The target is a putative endonuclease containing a URI domain, from Bacteroidota.

Target sequence: MAELVDLSADRQARFKLLTMITVYAISNLKTNYIYVGMTSNLKERINRHNSGRERTTKPYLPFELIFSEVCNDRKEGRIKEKYWKSGIGKEKLKALRDSTK

Starting minibinder sequence: SDEAFLNEKIKQYLSGLQLAEYYLSLNTPRSRRRARRALRRIRRIYREMAGSPYISPEQAEILAALRRAGRRHERQLRRQEAQ

The predicted pose of the binder on its target:
Amino acid sequence: MAELVDLSADRQARFKLLTMITVYAISNLKTNYIYVGMTSNLKERINRHNSGRERTTKPYLPFELIFSEVCNDRKEGRIKEKYWKSGIGKEKLKALRDSTK
Amino acid sequence: SDEAFLNEKIKQYLSGLQLAEYYLSLNTPRSRRRARRALRRIRRIYREMAGSPYISPEQAEILAALRRAGRRHERQLRRQEAQ
Repeated sequence: MAELVDLSADRQARFKLLTMITVYAISNLKTNYIYVGMTSNLKERINRHNSGRERTTKPYLPFELIFSEVCNDRKEGRIKEKYWKSGIGKEKLKALRDSTK
Repeated sequence: SDEAFLNEKIKQYLSGLQLAEYYLSLNTPRSRRRARRALRRIRRIYREMAGSPYISPEQAEILAALRRAGRRHERQLRRQEAQ
């Protein structure tokens, strides 16, 4: 996919971007369901959710991406994922989703 | 530190680019509004980075590349809105 940021001027910067982790939230359009996850390939992971290939989320199809946050590595990703999965985190995600209508 | 500040802003910029790219791929009235919001946010983030006195020449190249990517997404949004 040629949709990545073009940082060809610096190999180190490009390598760092390729190893980054994204914490994301998707929402079911009908029921206010929110799922939080993390991935190294956001587009592929959302496609898997929306094609029914993720068992946990399959019953709640279809999904819209409502939030993403790039993290340096999996350690930071796990911390952020835990926050956004919390009750307070999900409350903020619901508010964010509603403010972008 | 200078590196920590820039790293945080770059991550925020990339997050906004990812959101904008996703919404542009959907190309609906709702998704175009969301793309515009994401692109406005990352333009603001770019201005914060560009105003920093701590940017090295190498970091400036990274920021320029990020801004070029942001401008490409802005142009794509304008094309979708013109249709």

All structures and outcomes here are predictions from a model, and none has been checked by experiment.

## Mutant 1

Problem: What do E8→F and L14→S in binder helix 1, with R30→Q in helix 2, do to the starting design?

Solution: They are predicted to destabilize the complex severely, so the starting design remains the incumbent. Binder L14 lay against target L17 and V70, R30 formed a salt bridge with target E64, and E8 sat near the like-charged target E76. The mutant cannot be placed reliably, so blaming lost hydrophobic packing or charge pairing is only an inference.

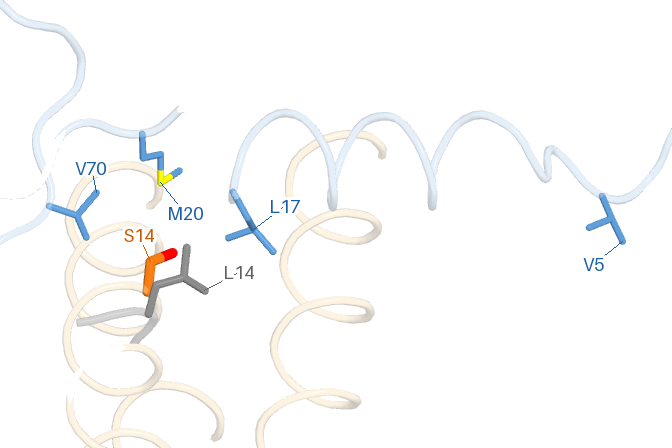
Binder L14→S, with the old side chain gray, the new one orange, and target V5, L17, M20 and V70 blue. Only one of the repeated predictions is pictured each time, with dashes for its possible hydrogen bonds; the text goes by what most predictions agree on, which may be fewer bonds.

## Mutant 2

Problem: How do N7→H and I10→S, both in binder helix 1, fare?

Solution: The modelled interaction is essentially unchanged, and the incumbent stays. Binder N7 only grazed target K16, whereas H7 hydrogen-bonds to target N72 as the binder shifts. Position 10 makes no lasting contact in either form.

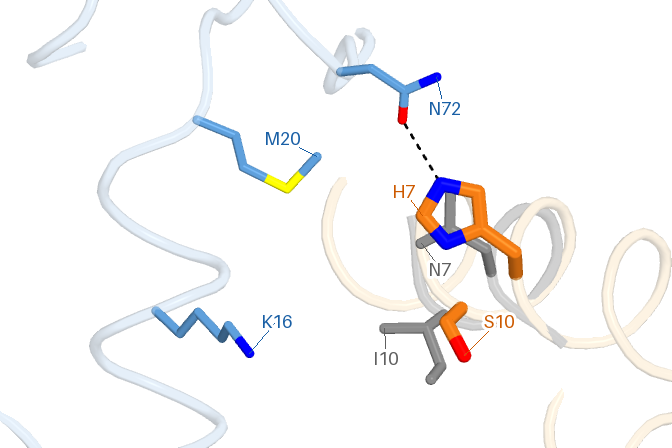
Binder N7→H and I10→S, with target K16, M20 and N72.

## Mutant 3

Problem: What follows from Y22→L in binder helix 1, with I62→M and R72→G in helix 3?

Solution: This mutant is predicted to bind far worse and is dropped. Binder Y22 rested on target I46 and L65 and hydrogen-bonded to the L65 backbone. Leucine, lacking a hydroxyl, touches target K43 and L65 without that bond. Binder M62 loses target A13, and G72 gives up faint contacts. The binder moves, and its L14 and S15 lose contacts with target V70. No single replacement can be blamed.

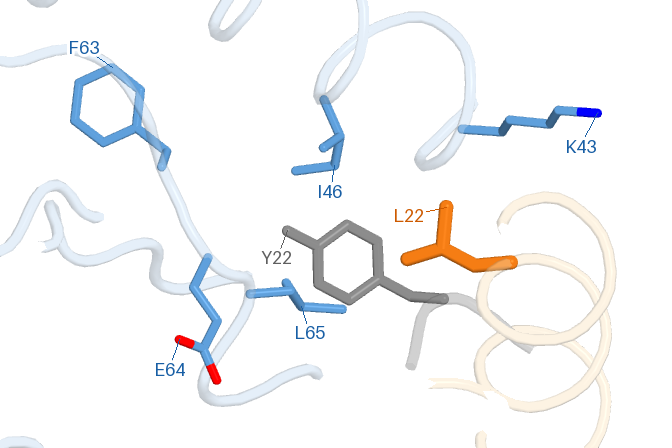
Binder Y22→L, with target K43, I46 and L65.

## Mutant 4

Problem: Do E61→D and L66→V in binder helix 3 make a difference?

Solution: The mutant ties with the incumbent in silico and is not adopted. Neither acid at binder position 61 steadily engages the target, and the shorter valine gives up only a glancing contact with target V5.

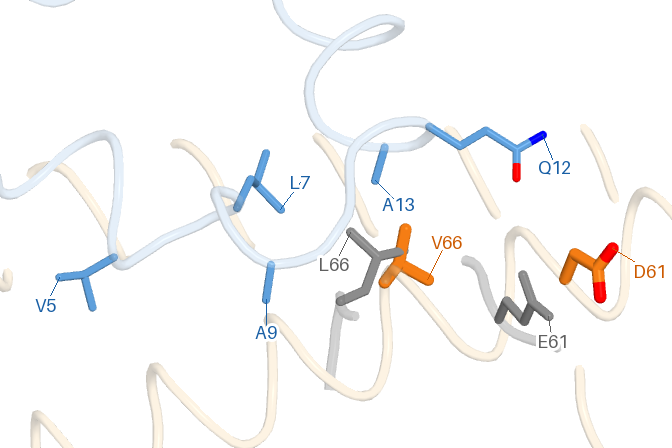
Binder L66→V and E61→D, with target V5, L7 and A13.

## Mutant 5

Problem: What happens with K11→I in binder helix 1 and A65→Y in helix 3?

Solution: The modelled interaction gets weaker, and the incumbent holds. Binder K11 ran along target M20, V70, C71 and N72 and formed a salt bridge with E76. Isoleucine loses the charge and most of that packing. In a shifted arrangement, binder Y65 gains contact with target D10, A13, R14 and L17, so a new patch does not guarantee a net benefit.

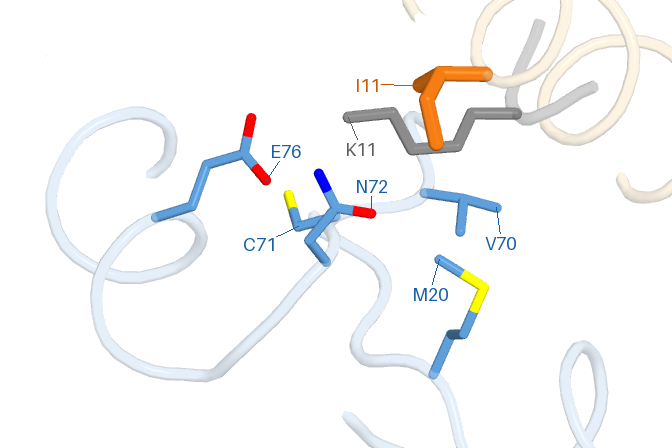
Binder K11→I, with target M20, V70, C71, N72 and E76.

## Mutant 6

Problem: How does the binder respond to Q18→Y in helix 1 and I62→V in helix 3?

Solution: It underperforms in silico, and neither replacement is kept. Binder Q18 hydrogen-bonded to target T22 and leaned on L42. Tyrosine spreads over target M1, L4, L42 and V70 but loses the bond, while the smaller V62 scarcely reaches target A13. Either loss could contribute.

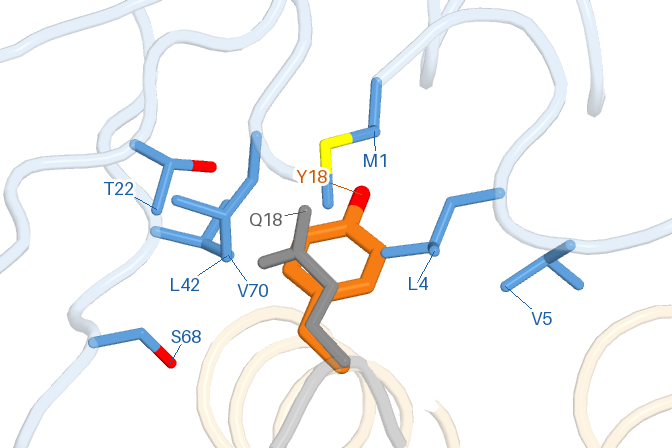
Binder Q18→Y, with target M1, L4, T22, L42 and V70.

## Mutant 7

Problem: What is the effect of S25→E in binder helix 1 and E58→D in helix 3?

Solution: The pair is predicted to stabilize the complex, giving a new incumbent. Binder S25 had no steady partner, but the longer, acidic E25 forms a salt bridge with target K43. Binder L14 also gains contact with target M20. Since D58 sits near the like-charged target D10, the bridge is the likelier source of the gain, though it is not tested alone.

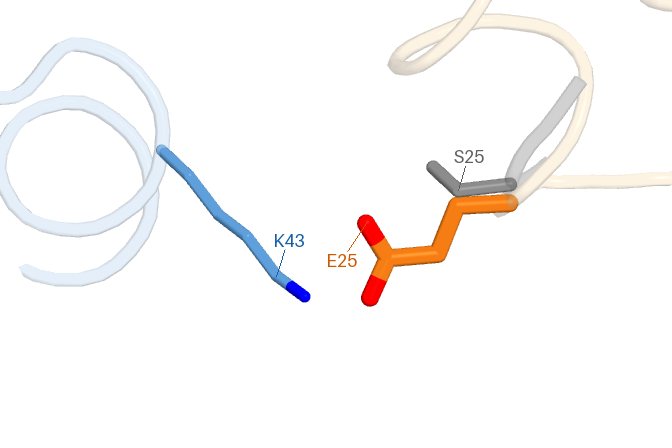
Binder S25→E, with target K43.

## Mutant 8

Problem: How do Y22→W and L26→V in binder helix 1 compare with the new incumbent?

Solution: Predicted binding is worse, so both are discarded. Tryptophan still covers target I46 and L65 but loses tyrosine's contact with E64 and its hydrogen bond to the L65 backbone. Binder position 26 has no stable contact either way, which suggests that aromatic bulk alone is not enough at 22.

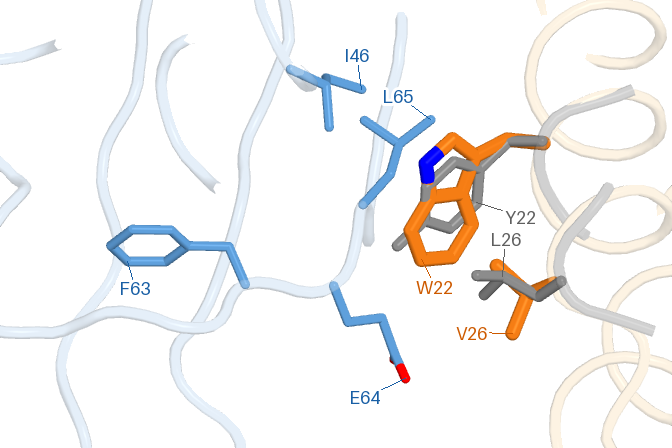
Binder Y22→W and L26→V, with target I46, E64 and L65.

## Mutant 9

Problem: What comes of L14→W in binder helix 1 and D58→Y in helix 3?

Solution: They weaken the modelled interaction and are not retained. Binder L14 nestled against target M1, M20 and V70; tryptophan exchanges M1 for L17, and Y58 reaches target A13. Meanwhile, packing is lost between binder K11 and target C71, and between binder Q18 and target T22. The added bulk may unsettle its neighbours.

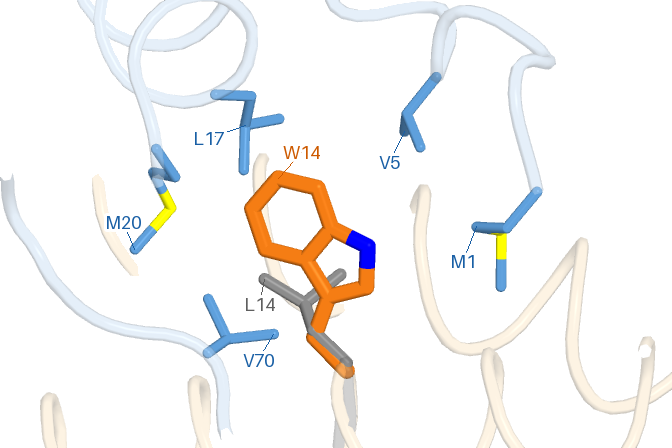
Binder L14→W, with target M1, L17, M20 and V70.

## Mutant 10

Problem: What if binder helix 1 carries S15→F and Q18→M?

Solution: The mutant underperforms badly in silico, leaving the incumbent in place. Binder S15 hydrogen-bonded through its backbone to target S68 and also bonded to the backbone of V70, while Q18 bonded to target T22. No dependable arrangement emerges for the mutant. Plausibly, phenylalanine cannot fit so near the target strand, and methionine cannot replace glutamine's polar tip.

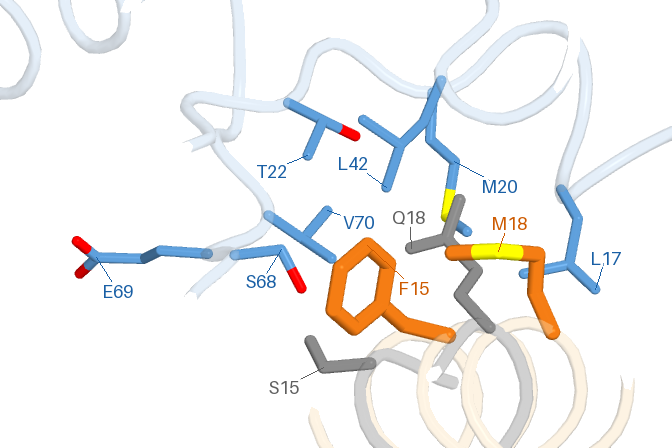
Binder S15→F and Q18→M, with target T22, L42, S68 and V70.

## Mutant 11

Problem: Where do L19→D in helix 1 and R34→H in helix 2 leave the binder?

Solution: It is predicted to bind much worse, and the incumbent stands. Binder L19 covered target L65 and F67, whereas aspartate hydrogen-bonds to target S68. Binder H34 still bonds to target E64 but loses arginine's salt bridge there and its bond to T100. Binder K11 and L14 also lose some packing. A charge beside a hydrophobic patch is probably costly, though the lost bridge may matter too.

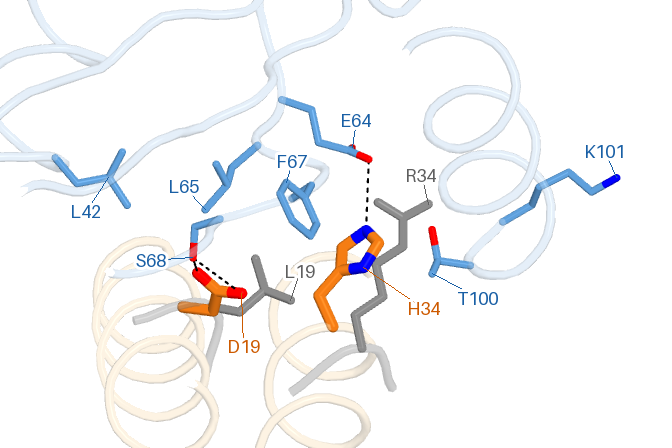
Binder L19→D and R34→H, with target E64, L65, F67, S68 and T100.

## Mutant 12

Problem: What do E21→S in binder helix 1 and S56→P in a loop do?

Solution: This mutant outperforms the incumbent in silico and replaces it. The contacts do not explain why: binder S21 touches target L4 less than glutamate did, and position 56 has no steady partner. Proline might stiffen the loop, but that is conjecture.

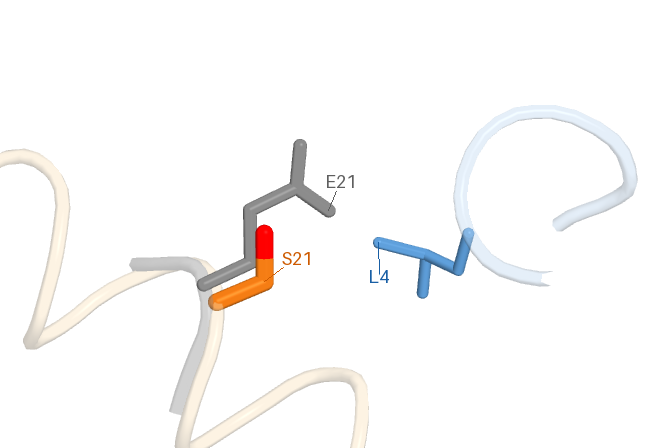
Binder E21→S, with target L4.

## Mutant 13

Problem: How do the binder replacements N7→H and I62→V behave together?

Solution: Predicted binding is about level, so the incumbent continues. Binder N7 now hydrogen-bonds to target K16 and N72, and histidine keeps only the N72 bond. Valine again loosens contact with target A13. Its tolerance here hints that Q18→Y was the greater liability in mutant 6.

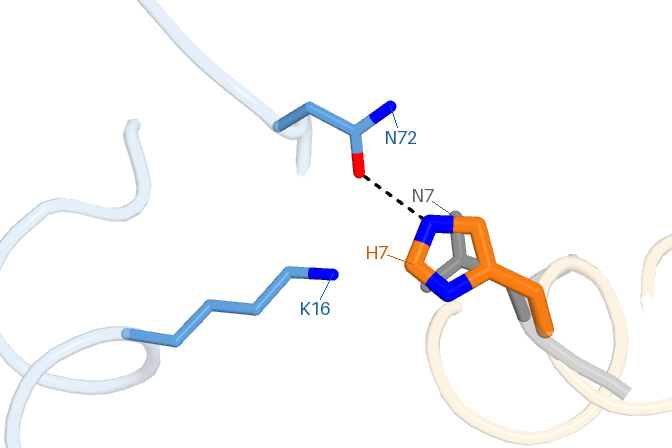
Binder N7→H, with target K16 and N72.

## Mutant 14

Problem: What if N7→H is instead paired with S21→D in binder helix 1?

Solution: The modelled interaction hardly changes, and neither is carried forward. Binder H7 again bonds to target N72 without K16. Binder D21 meets target L4 and forms a salt bridge with K43, perhaps adding little because binder E25 already offers that lysine a partner.

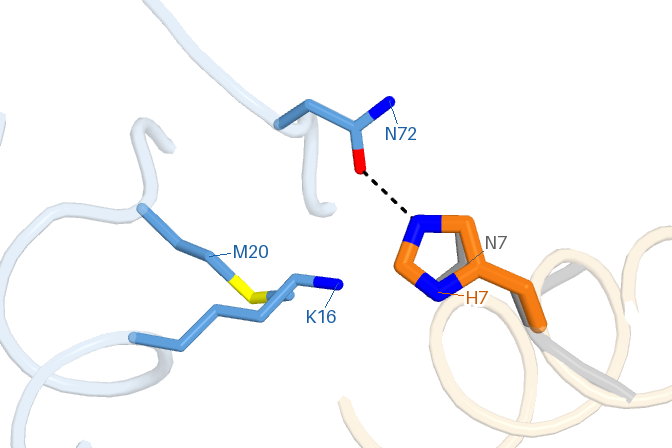
Binder N7→H, with target K16, M20 and N72.

## Mutant 15

Problem: What results from L19→S and Y22→L in binder helix 1, with L66→W in helix 3?

Solution: They are predicted to destabilize the complex greatly and are set aside. Binder S19 loses target F67 and only skims L65. Binder L22 moves to target L42 and K43, forfeiting tyrosine's backbone bond, and W66 leaves target V5. The binder shifts, gaining some contacts but losing others, including the bond from its S15 to target S68. As in mutants 3 and 11, disturbing the contacts around target L65 appears expensive.

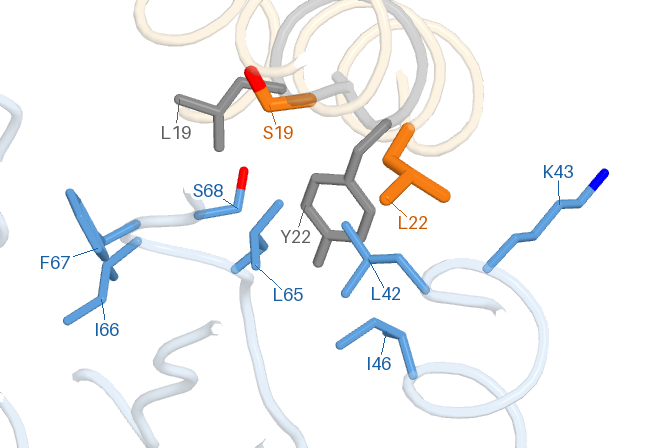
Binder Y22→L and L19→S, with target L42, K43, L65 and F67.

## Mutant 16

Problem: How do R37→Q in binder helix 2 and I62→T in helix 3 perform?

Solution: They underperform in silico, so the incumbent remains. Binder position 37 brushes target T100 either way. Threonine loses isoleucine's contact with target A13, and hydrogen bonds from binder N7 to target K16 and from binder R68 to the target D6 backbone disappear. Given that valine can be tolerated at 62, polarity may be the trouble.

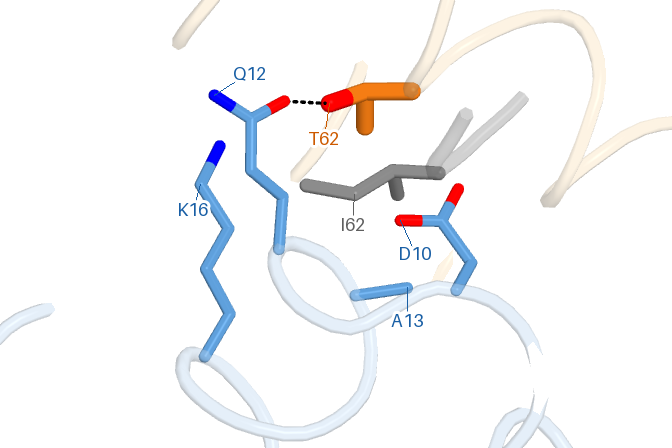
Binder I62→T, with target D10, A13 and K16.

## Mutant 17

Problem: What happens with S52→V in a binder loop, plus E61→R and H73→F in helix 3?

Solution: The modelled interaction gets stronger, and all are kept. Binder E61 sat near the like-charged target D10, and arginine turns that likely repulsion into a salt bridge. The hydrophobic F73 settles on target L4, which histidine hardly reached, while position 52 stays uninvolved. Binder Q18 gains a bond to target S68, although a few other contacts lapse. Both helix 3 replacements plausibly help, but their shares cannot be separated.

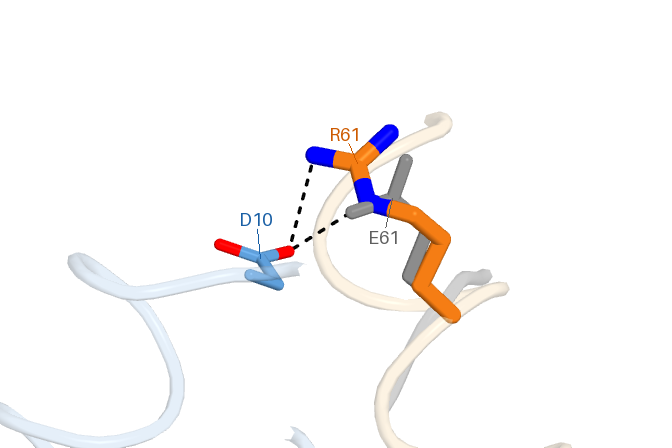
Binder E61→R, with target D10.

## What the predictions favor

Mutant 17 is the best design overall and is predicted to bind far better than the start. It carries E21→S, S25→E, S52→V, S56→P, E58→D, E61→R and H73→F.

Final sequence: SDEAFLNEKIKQYLSGLQLASYYLELNTPRSRRRARRALRRIRRIYREMAGVPYIPPDQARILAALRRAGRRFERQLRRQEAQ

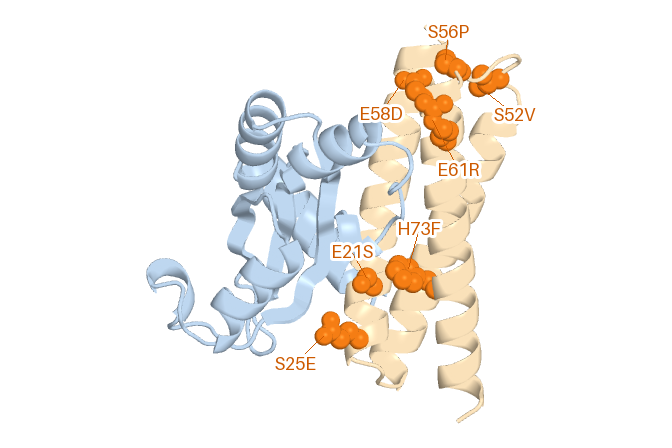
The final complex, with the target pale blue, the binder pale orange, and side chains that differ from the start as orange spheres.

The predictions favor preserving binder helix 1 along the target strand from E64 to C71. That means a long, positive K11 for target E76, leucines at 14 and 19 for the hydrophobic surfaces around target V70 and F67, and a small, polar S15. Binder Q18 and Y22 each combine packing with hydrogen bonding, to target T22 and the L65 backbone respectively.

Around this core, they favor complementary charges: binder E25 for target K43, R30 and R34 for target E64, and R61 for target D10. Hydrophobic side chains at binder 62 and 73 suit target A13 and L4.

Because the replacements come in groups, the cautions are inferences. The predictions argue against bulky aromatics at binder 14, 15 and 18, polar residues at 14, 19 and 62, and trading away K11's charge or Y22's hydroxyl.